# A nanobody against a DUF4404 family protein

An isoleucine stood out among the charged and polar side chains on one helical face of the target, a DUF4404 family protein from Gemmatimonadota. The starting nanobody was modelled across this face.

Target sequence: MTETQERLRQRLSAIHAEALRVHDSPVRADQLSAQIQEIHAGLPDAEVGDEQRIRITGSLEDALRVLRRDDDGREAARHLQAALGQLDGGGPRRPSPFLDD

Starting nanobody: QVQLQESGGGLVQAGGSLRLSCAASGTTFDIRVRGWYRQAPGKERELVAGITILGAAEYADSVKSRFTISRDNAKNTVYLQMNSLKPEDTAVYYCAAFRNLPNGANYWGQGTQVTVSS

In silico complex, binder last:
């Protein structure tokens, strides 16, 4: 199934909102992890740019790490926010090679 | 703070190979995505290859099958093996390191020139 950028944004936004409510709940953390894993598995086929894909992949890996380690939805939400930020860029707006971001 | 040191660039004939290296030092344990970018004169910088700490890799279509990104986590070093080089691969190659956080700092090397003669 090919996932458009807009659908990916909608799914990440919903998961981000749910992550903000997850703390001290292994069941909810497992449910959230399964949703993130599904998005992660679909990223190779998603209609996003190469830079967006690798950056989102890294952010989803980190979100899963903290959920599985700590059941920490708030920390996972920080990583999901970073993933959403890659979609907000829309394309390669790049800093100069002589400037930091 | 993170410092990136590139090496391995140079002049090579079309069809040849080069291996770029990028060693990272400093506060690196929360740097989870590394990549190589390139910029040719008059063009925007573009992603060439990226790799996560878990080994997921992404490549630009123009280099797929010819270039391989890899990492040695014990040495904090990423590599770009460039085979079957073409004149259109001529560019300054930059390594990059990214945190997966909102407002997370991005780090760039100084760049290394790769020139492919026909």
């Amino acid at each position: 199934m090919t996932e458009t950028q807009e659908r990916l944004r909608q799914r990440l936004s919903a998961i981000h909102a749910e992550a903000l409510r997850v703390h001290d709940s292994p069941v909810r953390a497992d449910q959230l992890s399964a949703q993130i894993q599904e998005i992660h598995a679909g990223l190779p086929d998603a209609e996003v740019g190469d830079e967006q894909r690798i950056r989102i992949t890294g952010s989803l890996e980190d979100a899963l790490r903290v959920l599985r380690r700590d059941d920490d939805g708030r920390e996972a939400a920080r990583h999901l926010q970073a993933a959403l930020g890659q979609l907000d860029g829309g394309g390669p707006r790049r800093p100069s090679p002589f400037l930091d971001d | 703070q993170v410092q990136l040191q590139e090496s391995g660039g140079g002049l090579v004939q079309a069809g040849g190979s080069l291996r770029l290296s990028c060693a990272a030092s400093g506060t690196t344990f929360d740097i989870r995505v590394r990549g190589w970018y390139r910029q040719a004169p008059g063009k925007e910088r573009e992603l060439v290859a990226g790799i996560t700490i878990l080994g997921a890799a992404e490549y630009a279509d123009s280099v797929k099958s010819r270039f391989t990104i890899s990492r040695d986590n014990a040495k904090n070093t990423v590599y770009l093996q460039m085979n079957s080089l073409k004149p259109e691969d001529t560019a300054v190659y930059y390594c990059a390191a990214f945190r997966n956080l909102p407002n997370g700092a991005n780090y760039w090397g100084q760049g290394t020139q790769v020139t492919v003669s026909s």

All structures and binding outcomes were computed, not measured in the lab. Numbering runs sequentially along each chain, without an antibody scheme.

That isoleucine, target Ile54, lay against binder Val33, Thr52 and Glu58. Binder Arg32 formed a salt bridge with target Asp62, and binder Phe98 rested on target Arg55. Each design was built from the best so far, called the reference, and compared with it.

## E58Q + A105L

Applied to the starting binder, E58Q + A105L was predicted to benefit binding. In CDR2, Glu58 had formed a salt bridge with target Arg53 but sat close to the like charge of target Asp50. Neutral Gln58 gave up the bridge, hydrogen-bonded to Asp50 and still packed on Ile54, plausibly relieving repulsion. In CDR3, Leu105 reached target Pro95, where alanine had made no lasting contact. Either change could have helped, and both entered the reference.

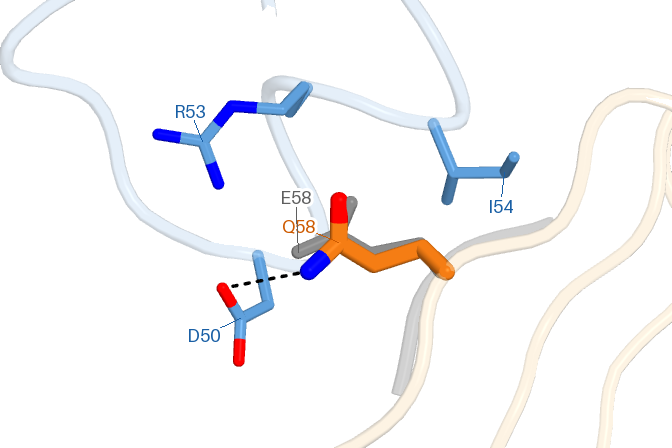
E58Q beside target Asp50, Arg53 and Ile54, with the old side chain gray, the new one orange and target residues blue. Dashes in these pictures mark polar contacts in a single prediction; the text counts only contacts that most of the models share.

## V33Y + N100L

After V33Y + N100L, the binder was predicted to hold the target far more loosely than the reference did. Val33 in CDR1 had packed on target Ile54, while Asn100 in CDR3 had hydrogen-bonded to target Ser59, Asp62 and His79. No reliable pose emerged, so explanations remain inferences: tyrosine may have been too large, and leucine's side chain cannot form hydrogen bonds.

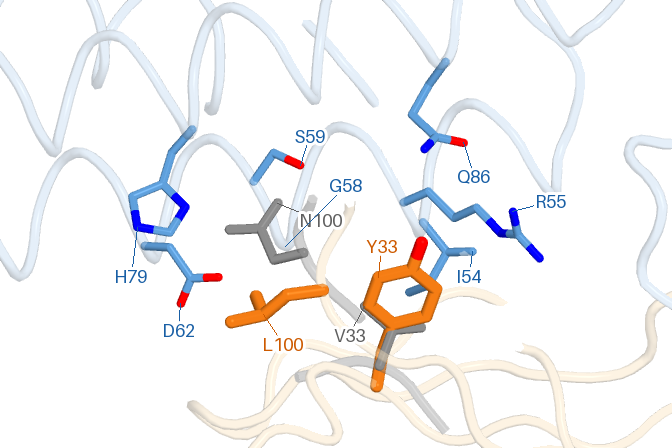
N100L and V33Y near target Ile54, Ser59, Asp62 and His79.

## T52H + A56Y + P102W

The modelled interaction of T52H + A56Y + P102W lost much of the reference's strength, and its geometry was uncertain. Thr52 in CDR2 had fitted against target Ile54 and Thr57 while hydrogen-bonding to Glu61. Binder Ala56 had grazed the same patch, and Pro102 had lain on target Gln81 and Ala82. Replacing these small residues with aromatic ones may have crowded the interface.

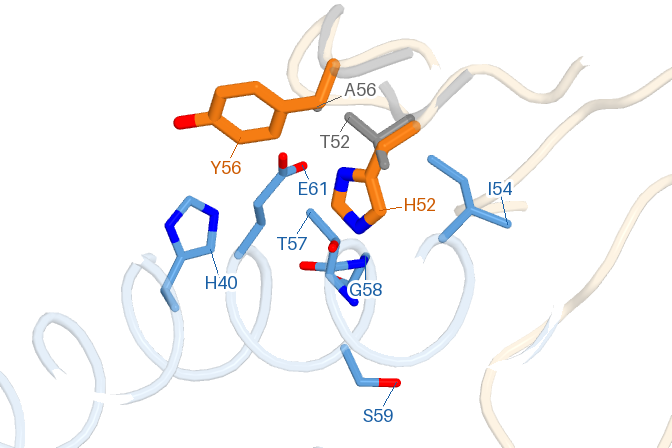
T52H and A56Y, overlaid on the reference pose, near target Ile54, Thr57 and Glu61.

## V33D + A56Q + Q58S

The predicted outcome of V33D + A56Q + Q58S was a large loss of binding, with no dependable pose. Asp33 put a charge where valine had met target Ile54. Ser58 was probably too short to replace glutamine's contacts with target Asp50 and Ile54. The part played by Gln56 could not be separated from these.

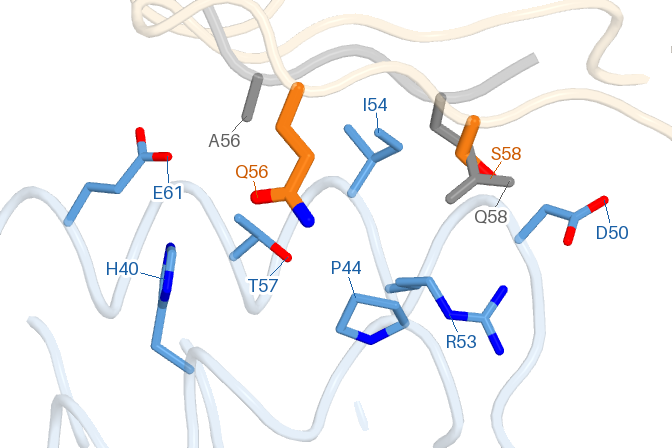
Q58S and A56Q near target Asp50, Arg53, Ile54 and Glu61.

## V33N + T52Q + Y59N + N100L

Together, V33N + T52Q + Y59N + N100L were predicted to be very detrimental to binding. The binder could not be placed with confidence. Tyr59 had only brushed target Asp50, so the likelier causes were disturbed packing on target Ile54 by positions 33 and 52, and the loss of Asn100's hydrogen bonds.

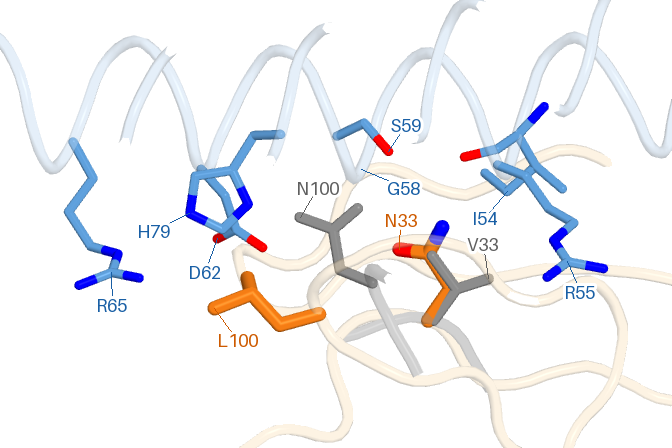
N100L and V33N, overlaid on the reference pose, near target Ile54, Ser59, Asp62 and His79.

## I31V + A57T + N103Y + L105D

After I31V + A57T + N103Y + L105D, the modelled binder held on more tightly than the reference. Tyr103 packed on target Gln86 and Pro92, where asparagine had made no stable contact, and its broad ring offers a plausible explanation. Asp105 gave up leucine's contact with target Pro95, suggesting that this contact was dispensable. Val31 stayed off the target, and Thr57, like the alanine before it, only skimmed Ile54. All four changes were carried forward.

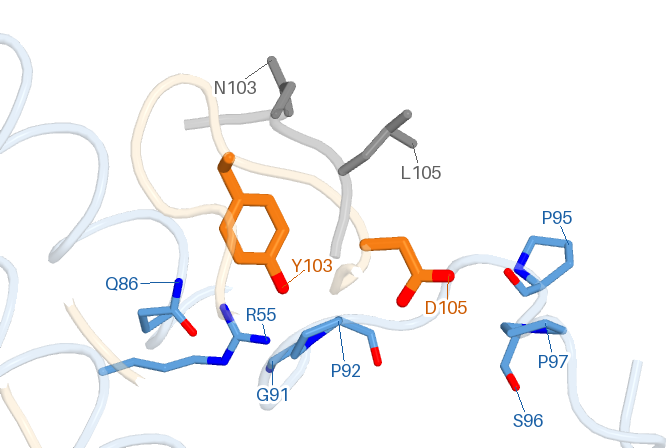
N103Y and L105D near target Gln86, Pro92 and Pro95.

## G50Y + F98V + N100S + D105V

The interaction of G50Y + F98V + N100S + D105V was predicted to be far weaker than the reference's, and no trustworthy pose was found. Gly50 had sat at the edge of target Ile54, perhaps leaving no room for tyrosine. Val98 removed the ring that had rested on target Arg55. Binder Asn100 touched the target only lightly in this reference, and Asp105 had no steady contact.

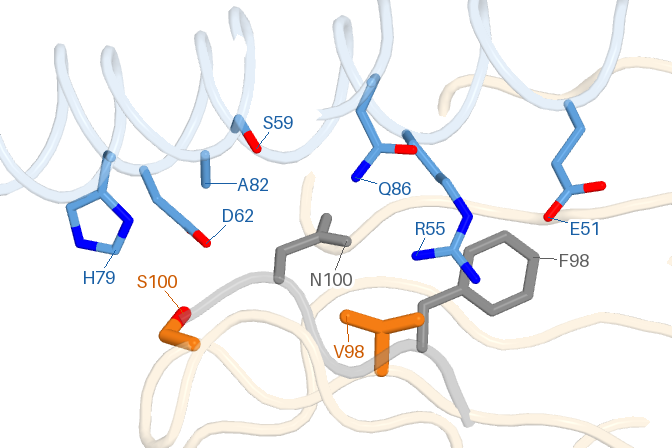
N100S and F98V, overlaid on the reference pose, near target Arg55, Ser59 and Ala82.

## F98T + D105S

The computed outcome of F98T + D105S was a large loss of binding, again without a settled pose. Position 105 had already accommodated alanine, leucine and aspartate, so suspicion fell on the loss of Phe98. An aromatic ring can cover the long side chain of target Arg55 in a way that threonine cannot.

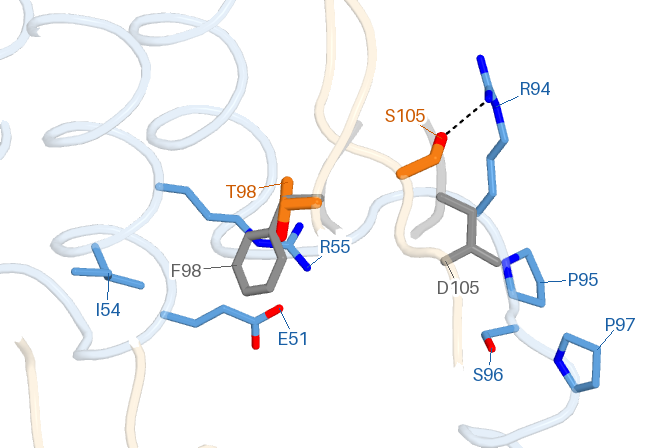
F98T and D105S near target Ile54, Arg55 and Pro95.

## G104N + N106A

For this binder, G104N + N106A was predicted to be neutral. Gly104 had only grazed target Arg55, whereas Asn104 hydrogen-bonded to target Gln86 and the backbones of Gly90 and Arg93. Ala106 packed on target Pro92 but lost asparagine's hydrogen bond to Arg55. Gains and losses may have cancelled, and the reference stayed as it was.

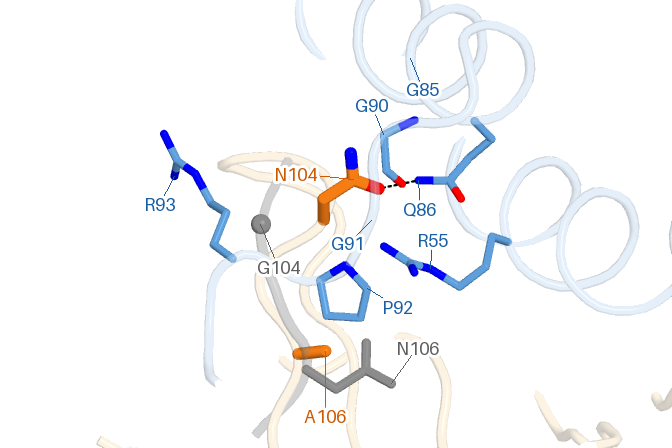
G104N and N106A near target Arg55, Gln86, Gly90 and Pro92.

## F98M + N100H

After F98M + N100H, the predicted hold on the target was far looser than the reference's. Met98 still packed on target Arg55, and His100 hydrogen-bonded to target His79, although binder Leu101 lost its packing there. These contacts do not explain so large a drop. Flexible methionine may simply have been a poor substitute for a rigid ring.

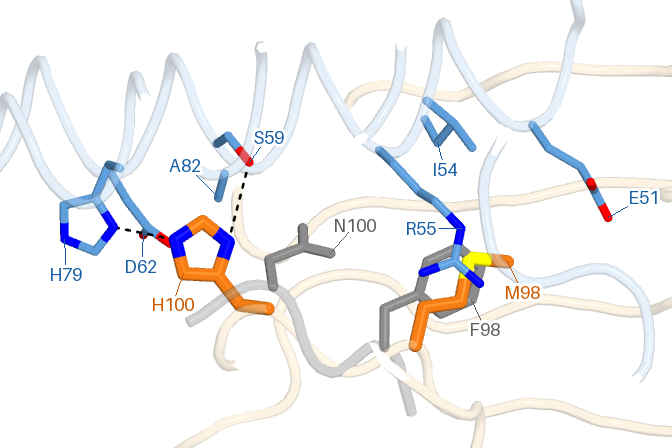
N100H and F98M near target Arg55, Asp62 and His79.

## L54A + A56S + L101T

The modelled interaction of L54A + A56S + L101T gained strength over the reference. Ala54 withdrew most of leucine's contact with target Glu61, while Ser56 added a hydrogen bond to it. A small hydroxyl plausibly suited this carboxylate better than a nonpolar neighbour did. Thr101 traded packing on target Arg78 and His79 for a backbone hydrogen bond to Gln86. Binder Thr52 also settled on target Gly58, and the backbone of binder Gly104 bonded to target Arg55. The three changes, untested separately, entered the reference.

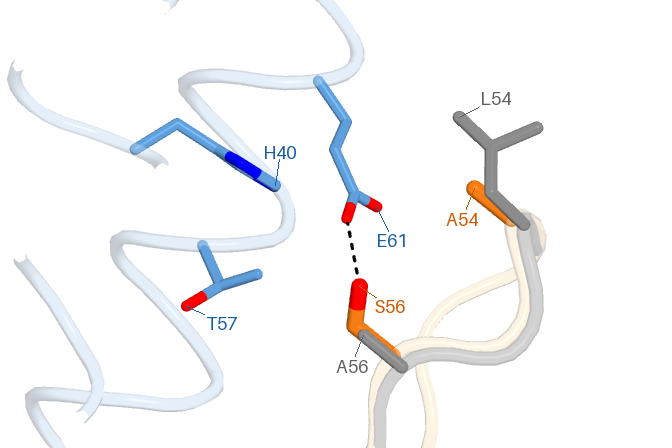
A56S and L54A near target His40, Thr57 and Glu61.

## S56I + Q58Y + Y103H + G104S

The expected outcome of S56I + Q58Y + Y103H + G104S was a large loss of binding. Ile56 packed on target Thr57 but lost serine's hydrogen bond to Glu61. Tyr58 kept glutamine's bond to target Asp50 but not the one it now made to Arg53. Ser104 lost the backbone bond to target Arg55, while position 103 touched the target only lightly before and after. The missing hydrogen bonds probably outweighed the new packing.

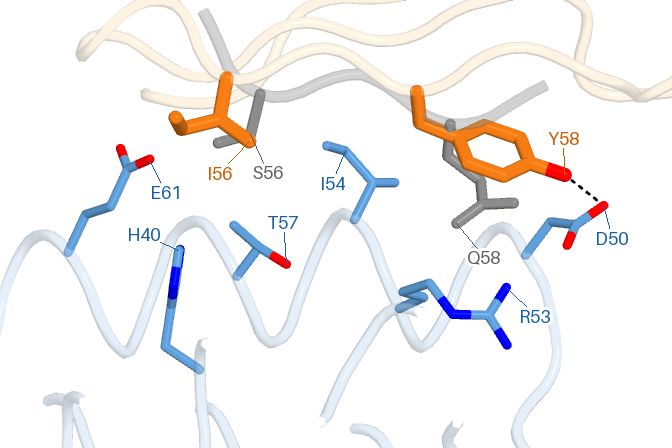
Q58Y and S56I near target Asp50, Arg53, Thr57 and Glu61.

## A54P + F98T + Y103P

Applied to the reference, A54P + F98T + Y103P was predicted to harm binding severely, and no convincing pose emerged. Thr98 removed a ring that had packed on target Ile54 and Arg55. Binder Ala54 and Tyr103 had made little contact, but prolines could have distorted CDR2 and CDR3.

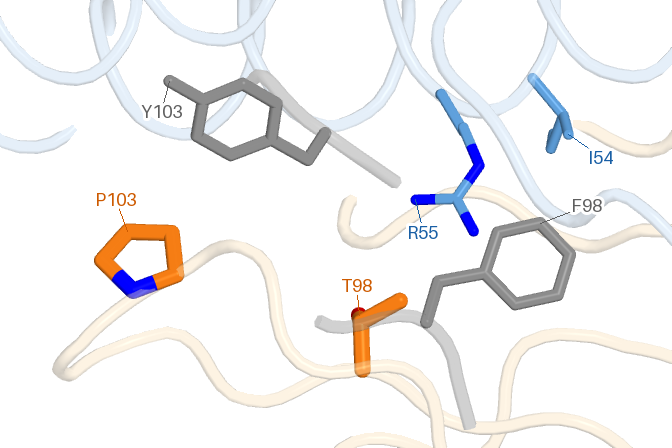
Y103P and F98T, overlaid on the reference pose, with target Ile54 and Arg55.

## S56M + T57F + G104W

After S56M + T57F + G104W, the computed hold was much looser than the reference's. Met56 exchanged the hydrogen bond to target Glu61 for packing on His40 and Thr57, while binder Phe57 still only skimmed target Ile54. Trp104 spread across target Glu51, Gln52, Gln86, Gly89 and Gly90 and hydrogen-bonded to Gln86, but lost the backbone bond to Arg55. The added contact apparently did not compensate for the bonds lost.

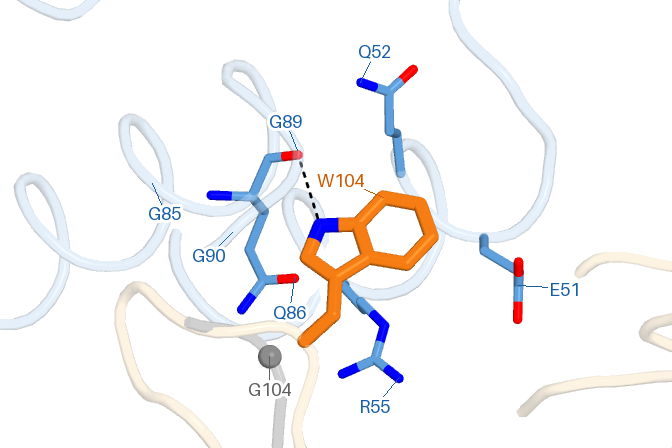
G104W near target Glu51, Arg55, Gln86 and Gly90.

## Y59S + P102L

The predicted interaction of Y59S + P102L lost strength against the reference. Both positions made only glancing contacts before and after, 59 with target Asp50 and 102 around target Ala82 and Gly85. Elsewhere, binder Gly104 lost its bond to target Arg55, and binder Leu47 and Thr52 lost packing on target Glu51 and Glu61, respectively. The original residues may have helped indirectly by shaping their loops.

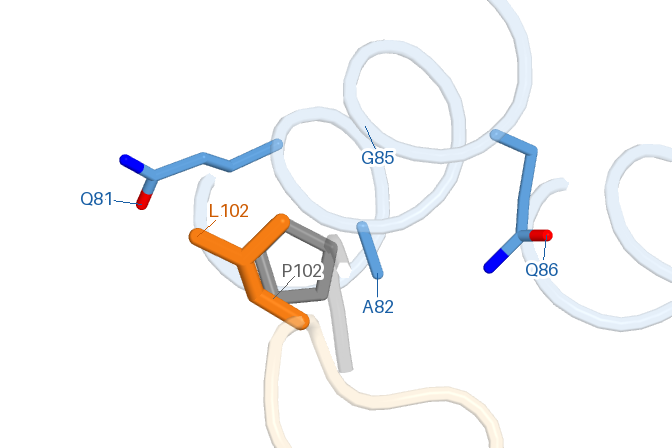
P102L near target Gln81, Ala82, Gly85 and Gln86.

## R32K + S56Y + F98Y

The modelled outcome of R32K + S56Y + F98Y was a loss of binding. In CDR1, Lys32 lost arginine's salt bridge to target Asp62 yet stayed near the like charge of Arg65. Tyr56 packed on target Arg53, Ile54 and Thr57 but gave up serine's bond to Glu61. Tyr98 preserved the packing on target Ile54 and Arg55, making the other two changes the likelier causes.

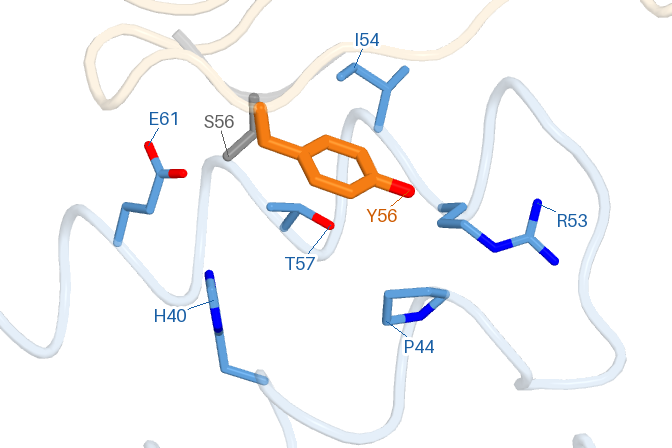
S56Y near target Arg53, Ile54, Thr57 and Glu61.

## The final design

The best design was the one produced by L54A + A56S + L101T. Relative to the start it carried I31V + L54A + A56S + A57T + E58Q + L101T + N103Y + A105D. It was predicted to bind far better than the starting nanobody, with a confidently modelled interface.

Final sequence: QVQLQESGGGLVQAGGSLRLSCAASGTTFDVRVRGWYRQAPGKERELVAGITIAGSTQYADSVKSRFTISRDNAKNTVYLQMNSLKPEDTAVYYCAAFRNTPYGDNYWGQGTQVTVSS

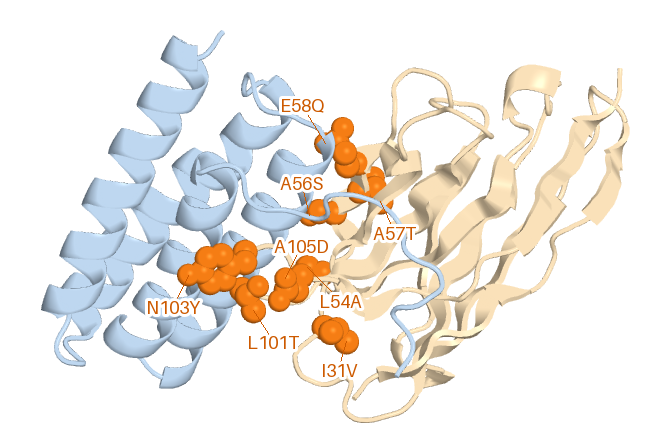
The final complex, with the target pale blue, the binder pale orange and side chains that differ from the start as orange spheres.

## What this target wants from a binder

The predictions favored a nonpolar core ringed by short polar contacts, although changes always came in groups, so each preference is an inference. At the core, binder position 98 called for an aromatic ring against target Ile54 and Arg55, with a compact threonine at 52 beside Ile54. Designs that replaced binder Val33 or Gly50 nearby fared poorly.

Around the core, the favored binder residues were a small hydroxyl at 56 for target Glu61, a neutral amide at 58 between target Asp50 and Arg53, arginine at 32 for target Asp62, and asparagine at 100 for target Ser59 and His79. Binder Gly104 and Asn106 hydrogen-bonded to target Arg55, and the backbone of binder Thr101 to target Gln86. Framework Tyr37 and Leu47, never varied, covered target Glu51.

The predictions argued against bulky residues at binder positions 52 and 56, losing the ring at 98, and an acidic side chain facing target Asp50. Above all, they disfavored trading hydrogen bonds along the target's helices for extra bulk.